# Side-chain substitutions in a minibinder against MraZ

The site on the transcriptional regulator MraZ from Bacteroidota posed a problem of mixed chemistry. Aromatic and aliphatic side chains lay among acidic residues and lysines, so a binder had to cover nonpolar surface while leaving nearby charges paired or in water.

Target sequence: MVQLLGEFDCKLDTKGRMMVPSNLKKQLPNVEQEGLVINRGFEKHLVIYPKKVWEGIVEELSKLNQYEKKTREFIRFFTRGATELTLDASGRVNLPKSLLEFAGIDGEVILSCQFDKIELWSKTAYDNLLDSEPEDFANLAEEVMGNKNRGEDGK

Starting binder, a helical protein of 82 residues: SLPRIKRLVKAAAKEYSKPRPYSSEVERNLAEAFDLAEKKYPGDSLVKGLKLGLRFAGISKRLIEFALEWAEDAEKAEAAAQ

Predicted structure:
């Protein structure tokens, strides 16, 4: 399932606000009314979800057997710190300072769309990933293309 | 096939431990392991959670630890049933 496309260079203002790129905003037609949710990624990055996508995730989590200790621990780990974002009149979102510190973001941000979510990275961290050996990046791209059959199995 | 599921999770853990892991290889191994686990143990809540976590939060040491612990527990449960 591919819903969000693109990679965008963004900058934070001195108050930690970021303009949502117009080409991304066009892919989120109800974002001003529905909103977004931001949370920690599992690595040193952040993830933004359209609120309806986040609500679907929460609905699936609510169906899990919460009497199981490991299941409760997983749900808590997954949902901890999720924060709603609202676009202001100028089309900006205010990124919580604690999340920016977690991800090491202090001015320049890369937005990388991944299906129905958006990853946020510091530009430095993102450039370091891309500046790894060109052979490694080419191999990663080739392996992703080789894995598309697995995704086509409806999982 | 629980042995195959366990091998896939261990392969993902091994690749993740490298200095520059191929994230697509880690993801592929985990996704296949979780799909097989869901088919073998339908209704297992932690497996469903692991699939959601991989899709929406991505790869991490903690996700792999949850997967390894699940596989070990499943192996013990099958051994006890014999």
């Amino acid at each position: 399932m591919v819903q969000l496309l693109g990679e965008f260079d963004c900058k934070l203002d001195t108050k930690g606000r970021m303009m949502v790129p117009s080409n991304l905003k066009k892919q989120l037609p109800n974002v001003e009314q529905e909103g977004l949710v931001i949370n920690r990624g599992f690595e040193k990055h952040l993830v933004i979800y359209p609120k309806k996508v986040w609500e679907g995730i929460v609905e699936e989590l609510s169906k899990l057997n919460q009497y199981e200790k490991k299941t409760r621990e997983f749900i808590r780990f997954f949902t901890r710190g999720a924060t709603e974002l609202t676009l202001d009149a100028s089309g900006r979102v205010n990124l919580p300072k604690s999340l920016l510190e977690f991800a090491g973001i202090d001015g320049e941000v890369i937005l990388s769309c991944q299906f129905d979510k958006i990853e946020l990275w510091s530009k430095t961290a993102y450039d370091n990933l891309l500046d790894s050996e060109p052979e490694d990046f080419a191999n990663l791209a080739e392996e992703v293309m080789g894995n598309k059959n697995r995704g086509e199995d409806g999982k | 096939s629980l042995p195959r599921i366990k091998r896939l999770v261990k392969a993902a853990a091994k690749e993740y431990s490298k200095p520059r892991p191929y994230s697509s290889e880690v993801e592929r191994n985990l996704a296949e392991a979780f799909d097989l686990a869901e088919k073998k143990y339908p209704g297992d809540s932690l497996v469903k959670g692991l699939k959601l976590g991989l899709r929406f939060a991505g790869i991490s040491k903690r996700l792999i630890e949850f997967a390894l612990e699940w596989a070990e527990d499943a192996e013990k449960a099958e051994a006890a049933a014999q």

All structures and binding outcomes described here were computed predictions, not measurements.

In the starting model, binder helices 3 and 4 supplied most of the interface. Each candidate was compared with the template, meaning the best design up to that point, and substitutions were carried forward only where stated.

## 1. Phe66 to Val

Within the binder, changing Phe66 to Val decreased predicted affinity for the target. Phe66, in helix 4, had rested against target Glu73 and Phe74, and the candidate could not be placed reliably. The short, branched valine probably could not cover the surface that the ring had reached.

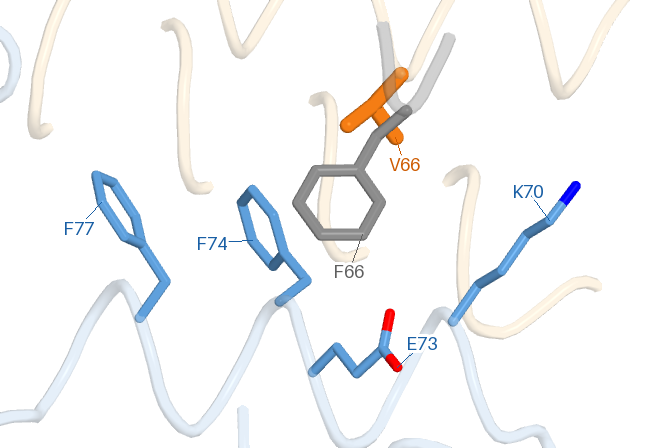
Binder Phe66 (gray) to Val (orange), with target Lys70, Glu73, Phe74 and Phe77 in blue. Only one of the repeated predictions is pictured each time, with dashes for its possible hydrogen bonds; the description keeps to bonds found in a majority of the models.

## 2. Glu27 to Asp

In the Glu27 to Asp candidate, predicted recognition of the target was about equal to the template's. Neither side chain at this helix 2 position made a lasting target contact, although the binder shifted. Shortening an acid outside the interface appeared to matter little.

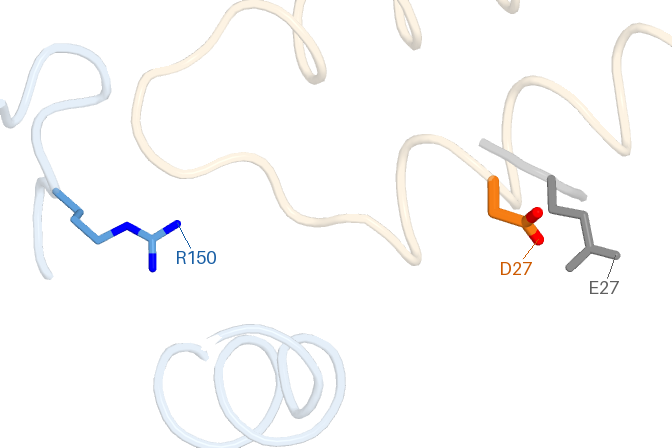
Binder Glu27 to Asp, with target Arg150.

## 3. Asp35 to Tyr

Substituting Asp35 to Tyr was expected to leave binding about the same. This helix 2 position stayed clear of sustained contact whether it held an acid or an aromatic ring. The binder moved and its Leu50 met target Phe74, without evident benefit.

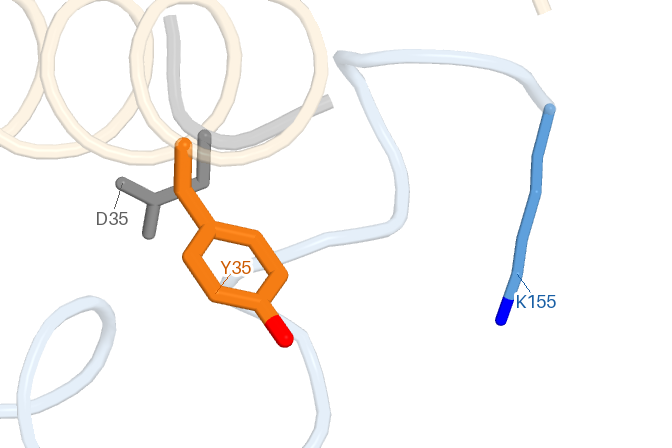
Binder Asp35 to Tyr, with target Lys155.

## 4. Leu46 to Glu

In the Leu46 to Glu candidate, the modelled association was weaker than in the template. Leu46, in helix 3, had lain against target Phe74, and no dependable binding mode emerged with glutamate. A carboxylate is costly to remove from water and was probably a poor partner for that ring.

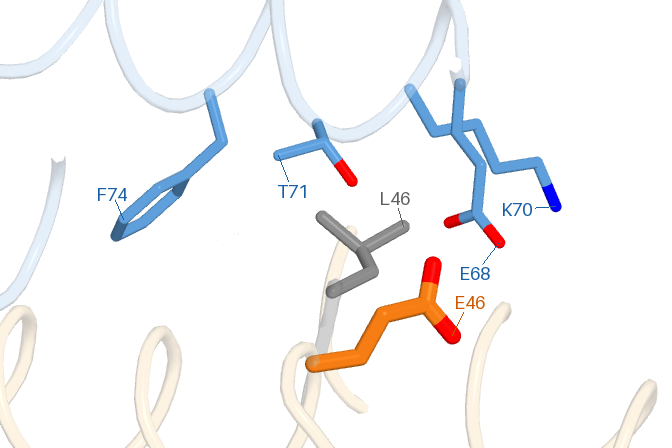
Binder Leu46 to Glu, with target Glu68, Lys70, Thr71 and Phe74.

## 5. Ser60 to Phe and Phe66 to Asn

The candidate combining Ser60 to Phe with Phe66 to Asn underperformed the template in predicted binding. The binder's loop residue Ser60 had touched target Phe42, while Phe66 had covered target Glu73 and Phe74. The new complex was uncertain. Losing the ring at position 66 could account for this, as in candidate 1, but the two effects were not separated.

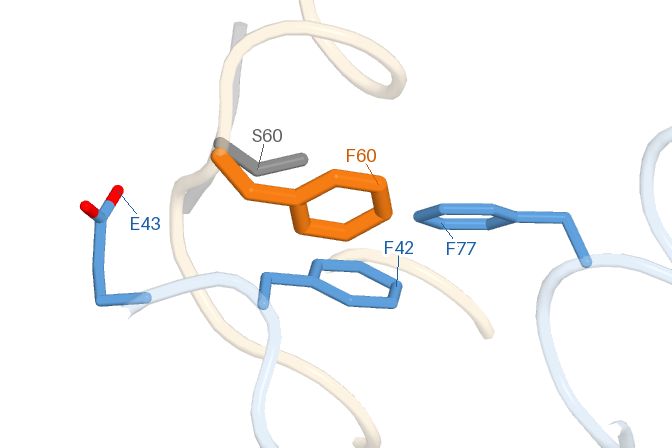
Binder Ser60 to Phe, with the candidate laid onto the earlier design's pose beside target Phe42, Glu43 and Phe77.

## 6. Gly53 to Ser

For Gly53 to Ser, the computed verdict was a loss. Gly53, in helix 3, had grazed target Phe42, Phe74 and Phe78, and the serine candidate had no well-defined placement. This aromatic cluster may have left little room for even a small side chain, particularly a polar one.

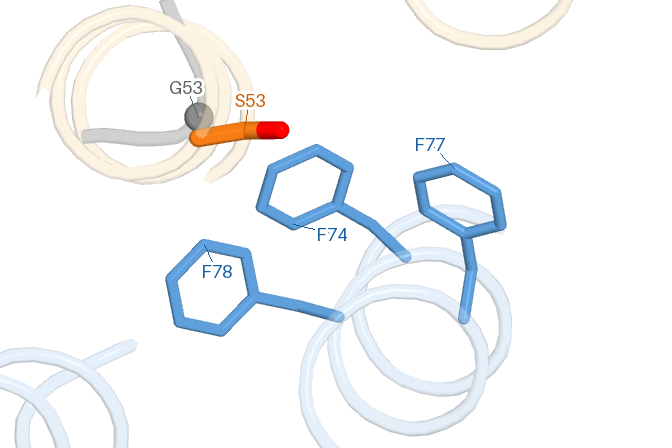
Binder Gly53 to Ser, with target Phe74, Phe77 and Phe78.

## 7. Leu52 to Lys

Changing Leu52 to Lys lowered the binder's predicted affinity. From helix 3, the leucine had contacted target Glu60 and Leu61. Lysine could in principle pair with that glutamate, but the model found no reliable arrangement, suggesting that nonpolar contact mattered more here than complementary charge.

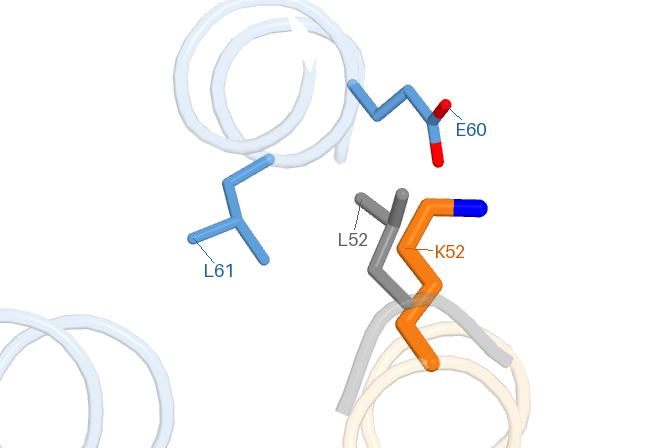
Binder Leu52 to Lys, with target Glu60 and Leu61.

## 8. Glu27 to Arg and Ser45 to Asp

With Glu27 to Arg and Ser45 to Asp together, predicted recognition was poorer than in the template. Binder Glu27 had made no stable contact, whereas Ser45, in helix 3, had fitted against target Leu64 and Asn65 and hydrogen-bonded to the latter's backbone. The candidate's position on the target was unresolved. Aspartate normally cannot donate such a side-chain bond, making it the likelier cause, though it was not tested alone.

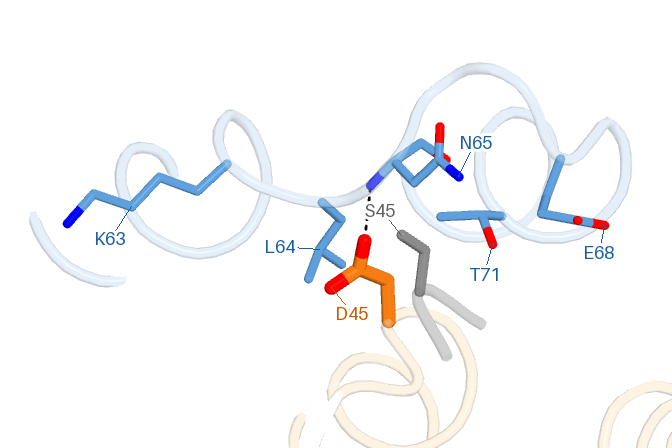
Binder Ser45 to Asp, with target Leu64, Asn65 and Glu68.

## 9. Ser60 to Met

Introducing Ser60 to Met was predicted to make binding little different. Methionine only brushed target Phe42, against which serine had rested. As the binder shifted, its Tyr16 gained contact with Phe42 and its Ala57 lost it, while its Leu50 and Leu63 reached target Phe74. These changes may have offset one another.

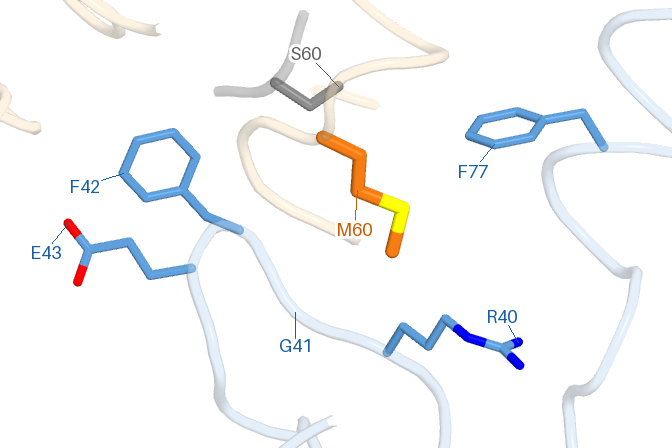
Binder Ser60 to Met, with target Phe42, Glu43 and Phe77.

## 10. Arg62 to Val

In the Arg62 to Val candidate, the computed association was about as strong as in the template. Arginine, in helix 4, had leaned on target Phe77, and in a shifted pose valine met target Phe42 instead. One aromatic partner apparently compensated for the other.

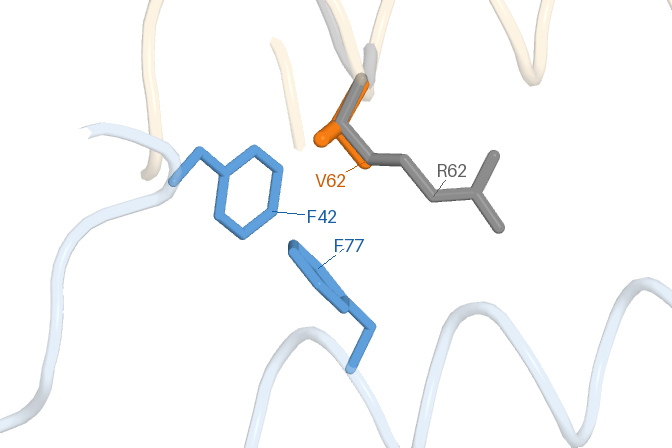
Binder Arg62 to Val, with the old binder laid onto the new pose beside target Phe42 and Phe77.

## 11. Arg28 to His and Ser45 to Leu

The candidate carrying Arg28 to His and Ser45 to Leu fell short of the template in predicted binding. Binder Arg28, in helix 2, had no persistent target partner, but leucine removed the hydroxyl from a residue hydrogen-bonded to the backbone of target Asn65. No trustworthy pose resulted. Like candidate 8, this suggested a preference for serine at position 45 without isolating it.

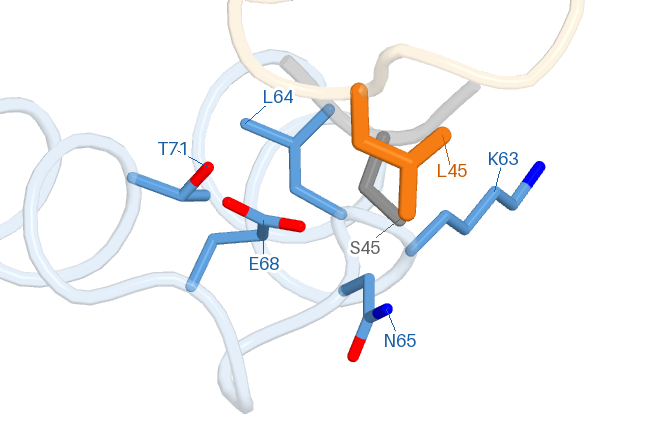
Binder Ser45 to Leu, with target Leu64, Asn65 and Thr71.

## 12. Phe56 to Tyr and Ile59 to Met

For Phe56 to Tyr with Ile59 to Met, the predicted verdict was a gain. Phe56, in helix 3, had nestled among target Tyr49, Ile57 and Phe78, with a backbone hydrogen bond to Tyr49. In a shifted pose, tyrosine kept those neighbours, reached target Val53, Asp116 and Lys117, and hydrogen-bonded to Asp116 instead. Binder loop position 59 only skimmed target Phe42 and Glu43 with either side chain.

A hydroxyl able to serve the aspartate while preserving ring contacts was a plausible explanation, but neither substitution was tested alone. Both entered the template.

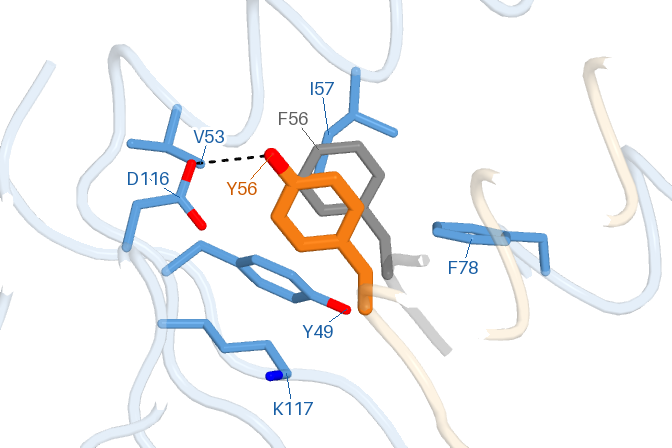
Binder Phe56 to Tyr, with target Tyr49, Val53, Ile57, Phe78, Asp116 and Lys117.

## 13. Leu46 to Asn

Changing Leu46 to Asn sharply decreased predicted affinity. In the template, the leucine contacted target Lys70 and Phe74, and its replacement left no credible binding geometry. Since a neutral amide was unfavorable, as glutamate had been, lost hydrophobic contact seemed a better explanation than charge alone.

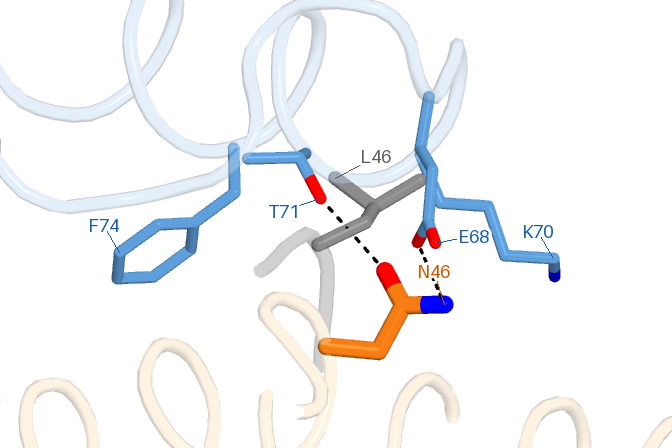
Binder Leu46 to Asn, with target Glu68, Lys70, Thr71 and Phe74.

## 14. Ser60 to Glu

In the Ser60 to Glu candidate, modelled recognition was poorer than in the template. Glutamate maintained contact with target Phe42, and a close approach of like charges between binder Glu25 and target Glu143 disappeared, so the contacts did not explain the loss. Repulsion from nearby target Glu43 was one possibility.

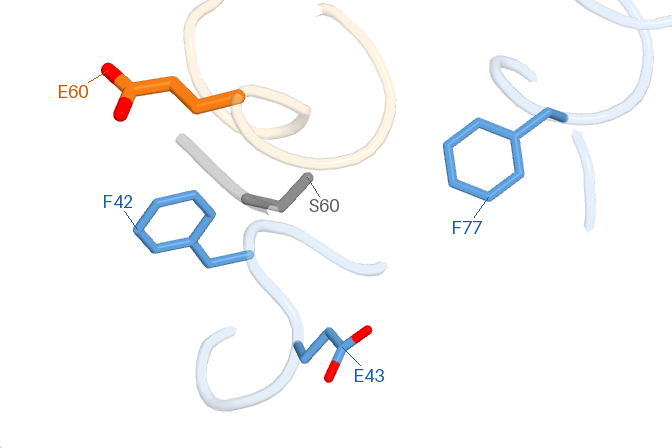
Binder Ser60 to Glu, with target Phe42, Glu43 and Phe77.

## 15. Pro21 to Ser

Substituting Pro21 to Ser was expected to leave binding essentially unchanged. The loop proline had no regular target contact, and serine only lightly touched target Glu43. Binder Arg62 gained a salt bridge to target Glu73 while binder Glu69 lost its bridge to target Lys70, perhaps an even exchange.

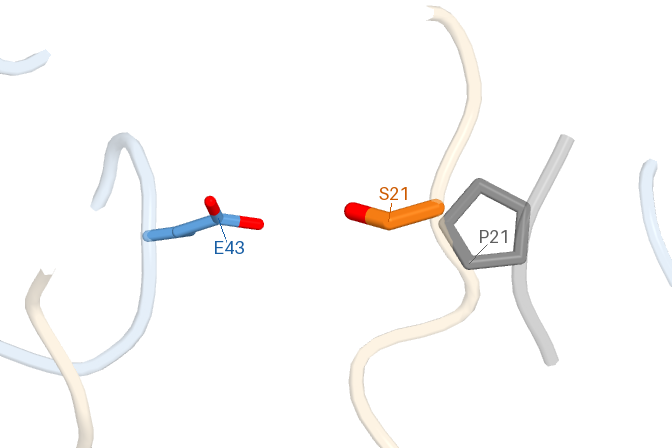
Binder Pro21 to Ser, with target Glu43.

## 16. Glu69 to Leu

In the Glu69 to Leu candidate, the predicted association was weaker than in the template. Glu69, in helix 4, had formed a salt bridge with target Lys70. Leucine still lay against the lysine but could not balance its charge, which probably accounted for the decline.

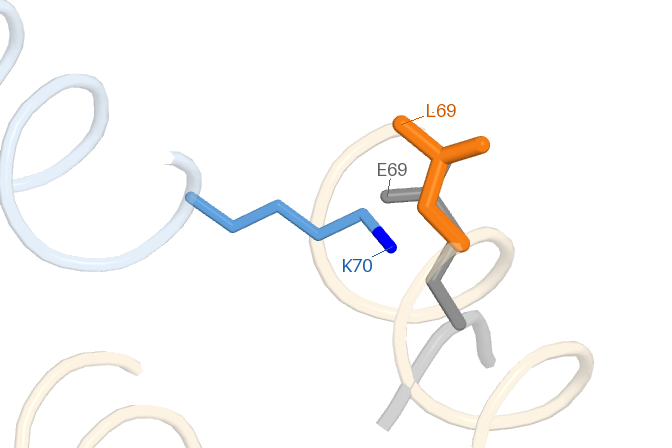
Binder Glu69 to Leu, with target Lys70.

## 17. Ser23 to Arg

The Ser23 to Arg candidate outperformed the template in computed binding. Ser23, in helix 2, had scarcely reached target Leu129 and Glu133. Arginine formed a salt bridge with target Glu43 and settled against Leu129, so its length and positive charge both appeared useful. The substitution was carried forward.

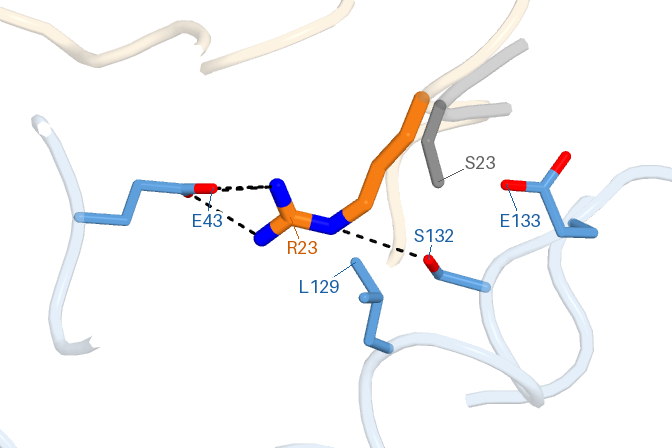
Binder Ser23 to Arg, with target Glu43, Leu129, Ser132 and Glu133.

## 18. Ser60 to Gly

For Ser60 to Gly, the computed verdict was a large gain. Serine had pressed against target Phe42, whereas glycine made only glancing contact with Phe42 and Glu43. Binder Ala57 newly reached target Phe78, and binder Glu69 ceased to pack against target Lys70.

Glycine permits backbone angles that other residues disfavor, and may have let the loop and the adjoining helix seat better. The contacts alone did not explain the size of the effect. Gly60 was kept in the template.

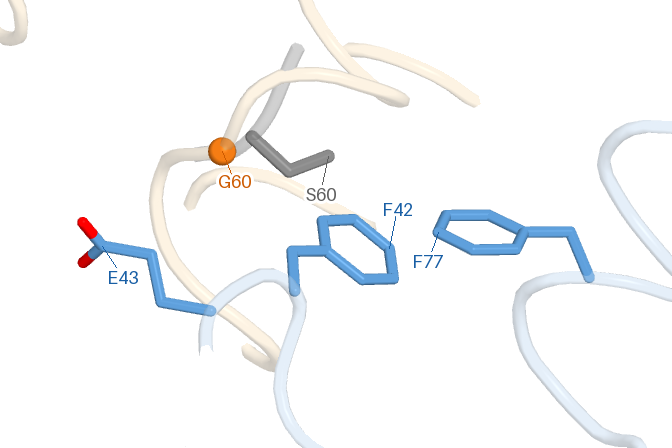
Binder Ser60 to Gly, with target Phe42, Glu43 and Phe77.

## 19. Leu46 to Ile

Changing Leu46 to Ile reduced predicted affinity. Isoleucine retained contact with target Lys70 but met Thr71 in place of Phe74, and binder Leu50 also lost its contact with Phe74. The two isomers differ in where they branch, so this position appeared to require leucine's shape as well as its nonpolar character.

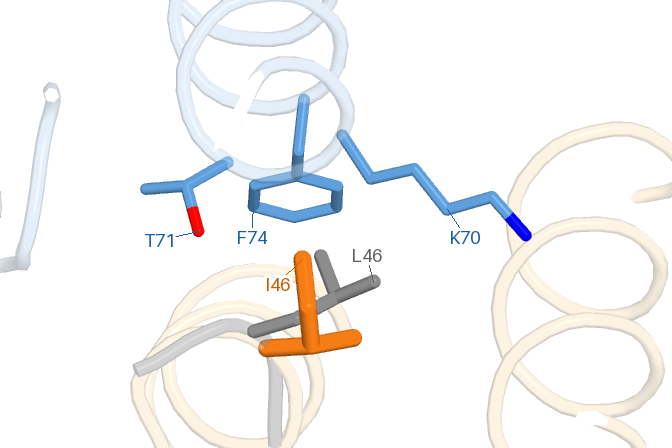
Binder Leu46 to Ile, with target Lys70, Thr71 and Phe74.

## The resulting design and the target's preferences

The best design overall was candidate 18, whose predicted binding was far better than that of the starting binder. It carried Ser23 to Arg, Phe56 to Tyr, Ile59 to Met and Ser60 to Gly, and its interface was modelled with confidence.

Final sequence: SLPRIKRLVKAAAKEYSKPRPYRSEVERNLAEAFDLAEKKYPGDSLVKGLKLGLRYAGMGKRLIEFALEWAEDAEKAEAAAQ

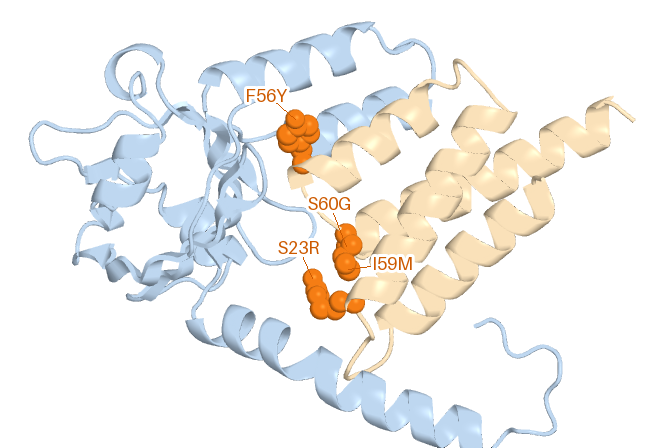
The whole final complex, with the target in pale blue, the binder in pale orange and the side chains that differ from the start as orange spheres.

The predictions favored well-fitted nonpolar side chains over the target's Phe42, Phe74, Phe77 and Phe78. On the binder, this meant leucine at positions 46 and 52 and an aromatic ring at 66, with Leu50, Ala57 and Leu63 completing the modelled surface. Glycine was preferred at binder positions 53 and 60, close to the same target rings.

Around that core, the predictions favored polar groups with specific partners: binder Arg23 with target Glu43, binder Glu69 with target Lys70, binder Tyr56 with target Asp116, and binder Ser45 with the backbone of target Asn65. Support for Tyr56 and Ser45 came only from paired substitutions. Single changes at binder positions 21, 27, 35 and 62 made little difference.

The changes to avoid in the binder, according to the predictions, were polar or β-branched residues at 46, lysine at 52, an added side chain at 53, an acid at 60, removal of the ring at 66 and loss of the negative charge at 69.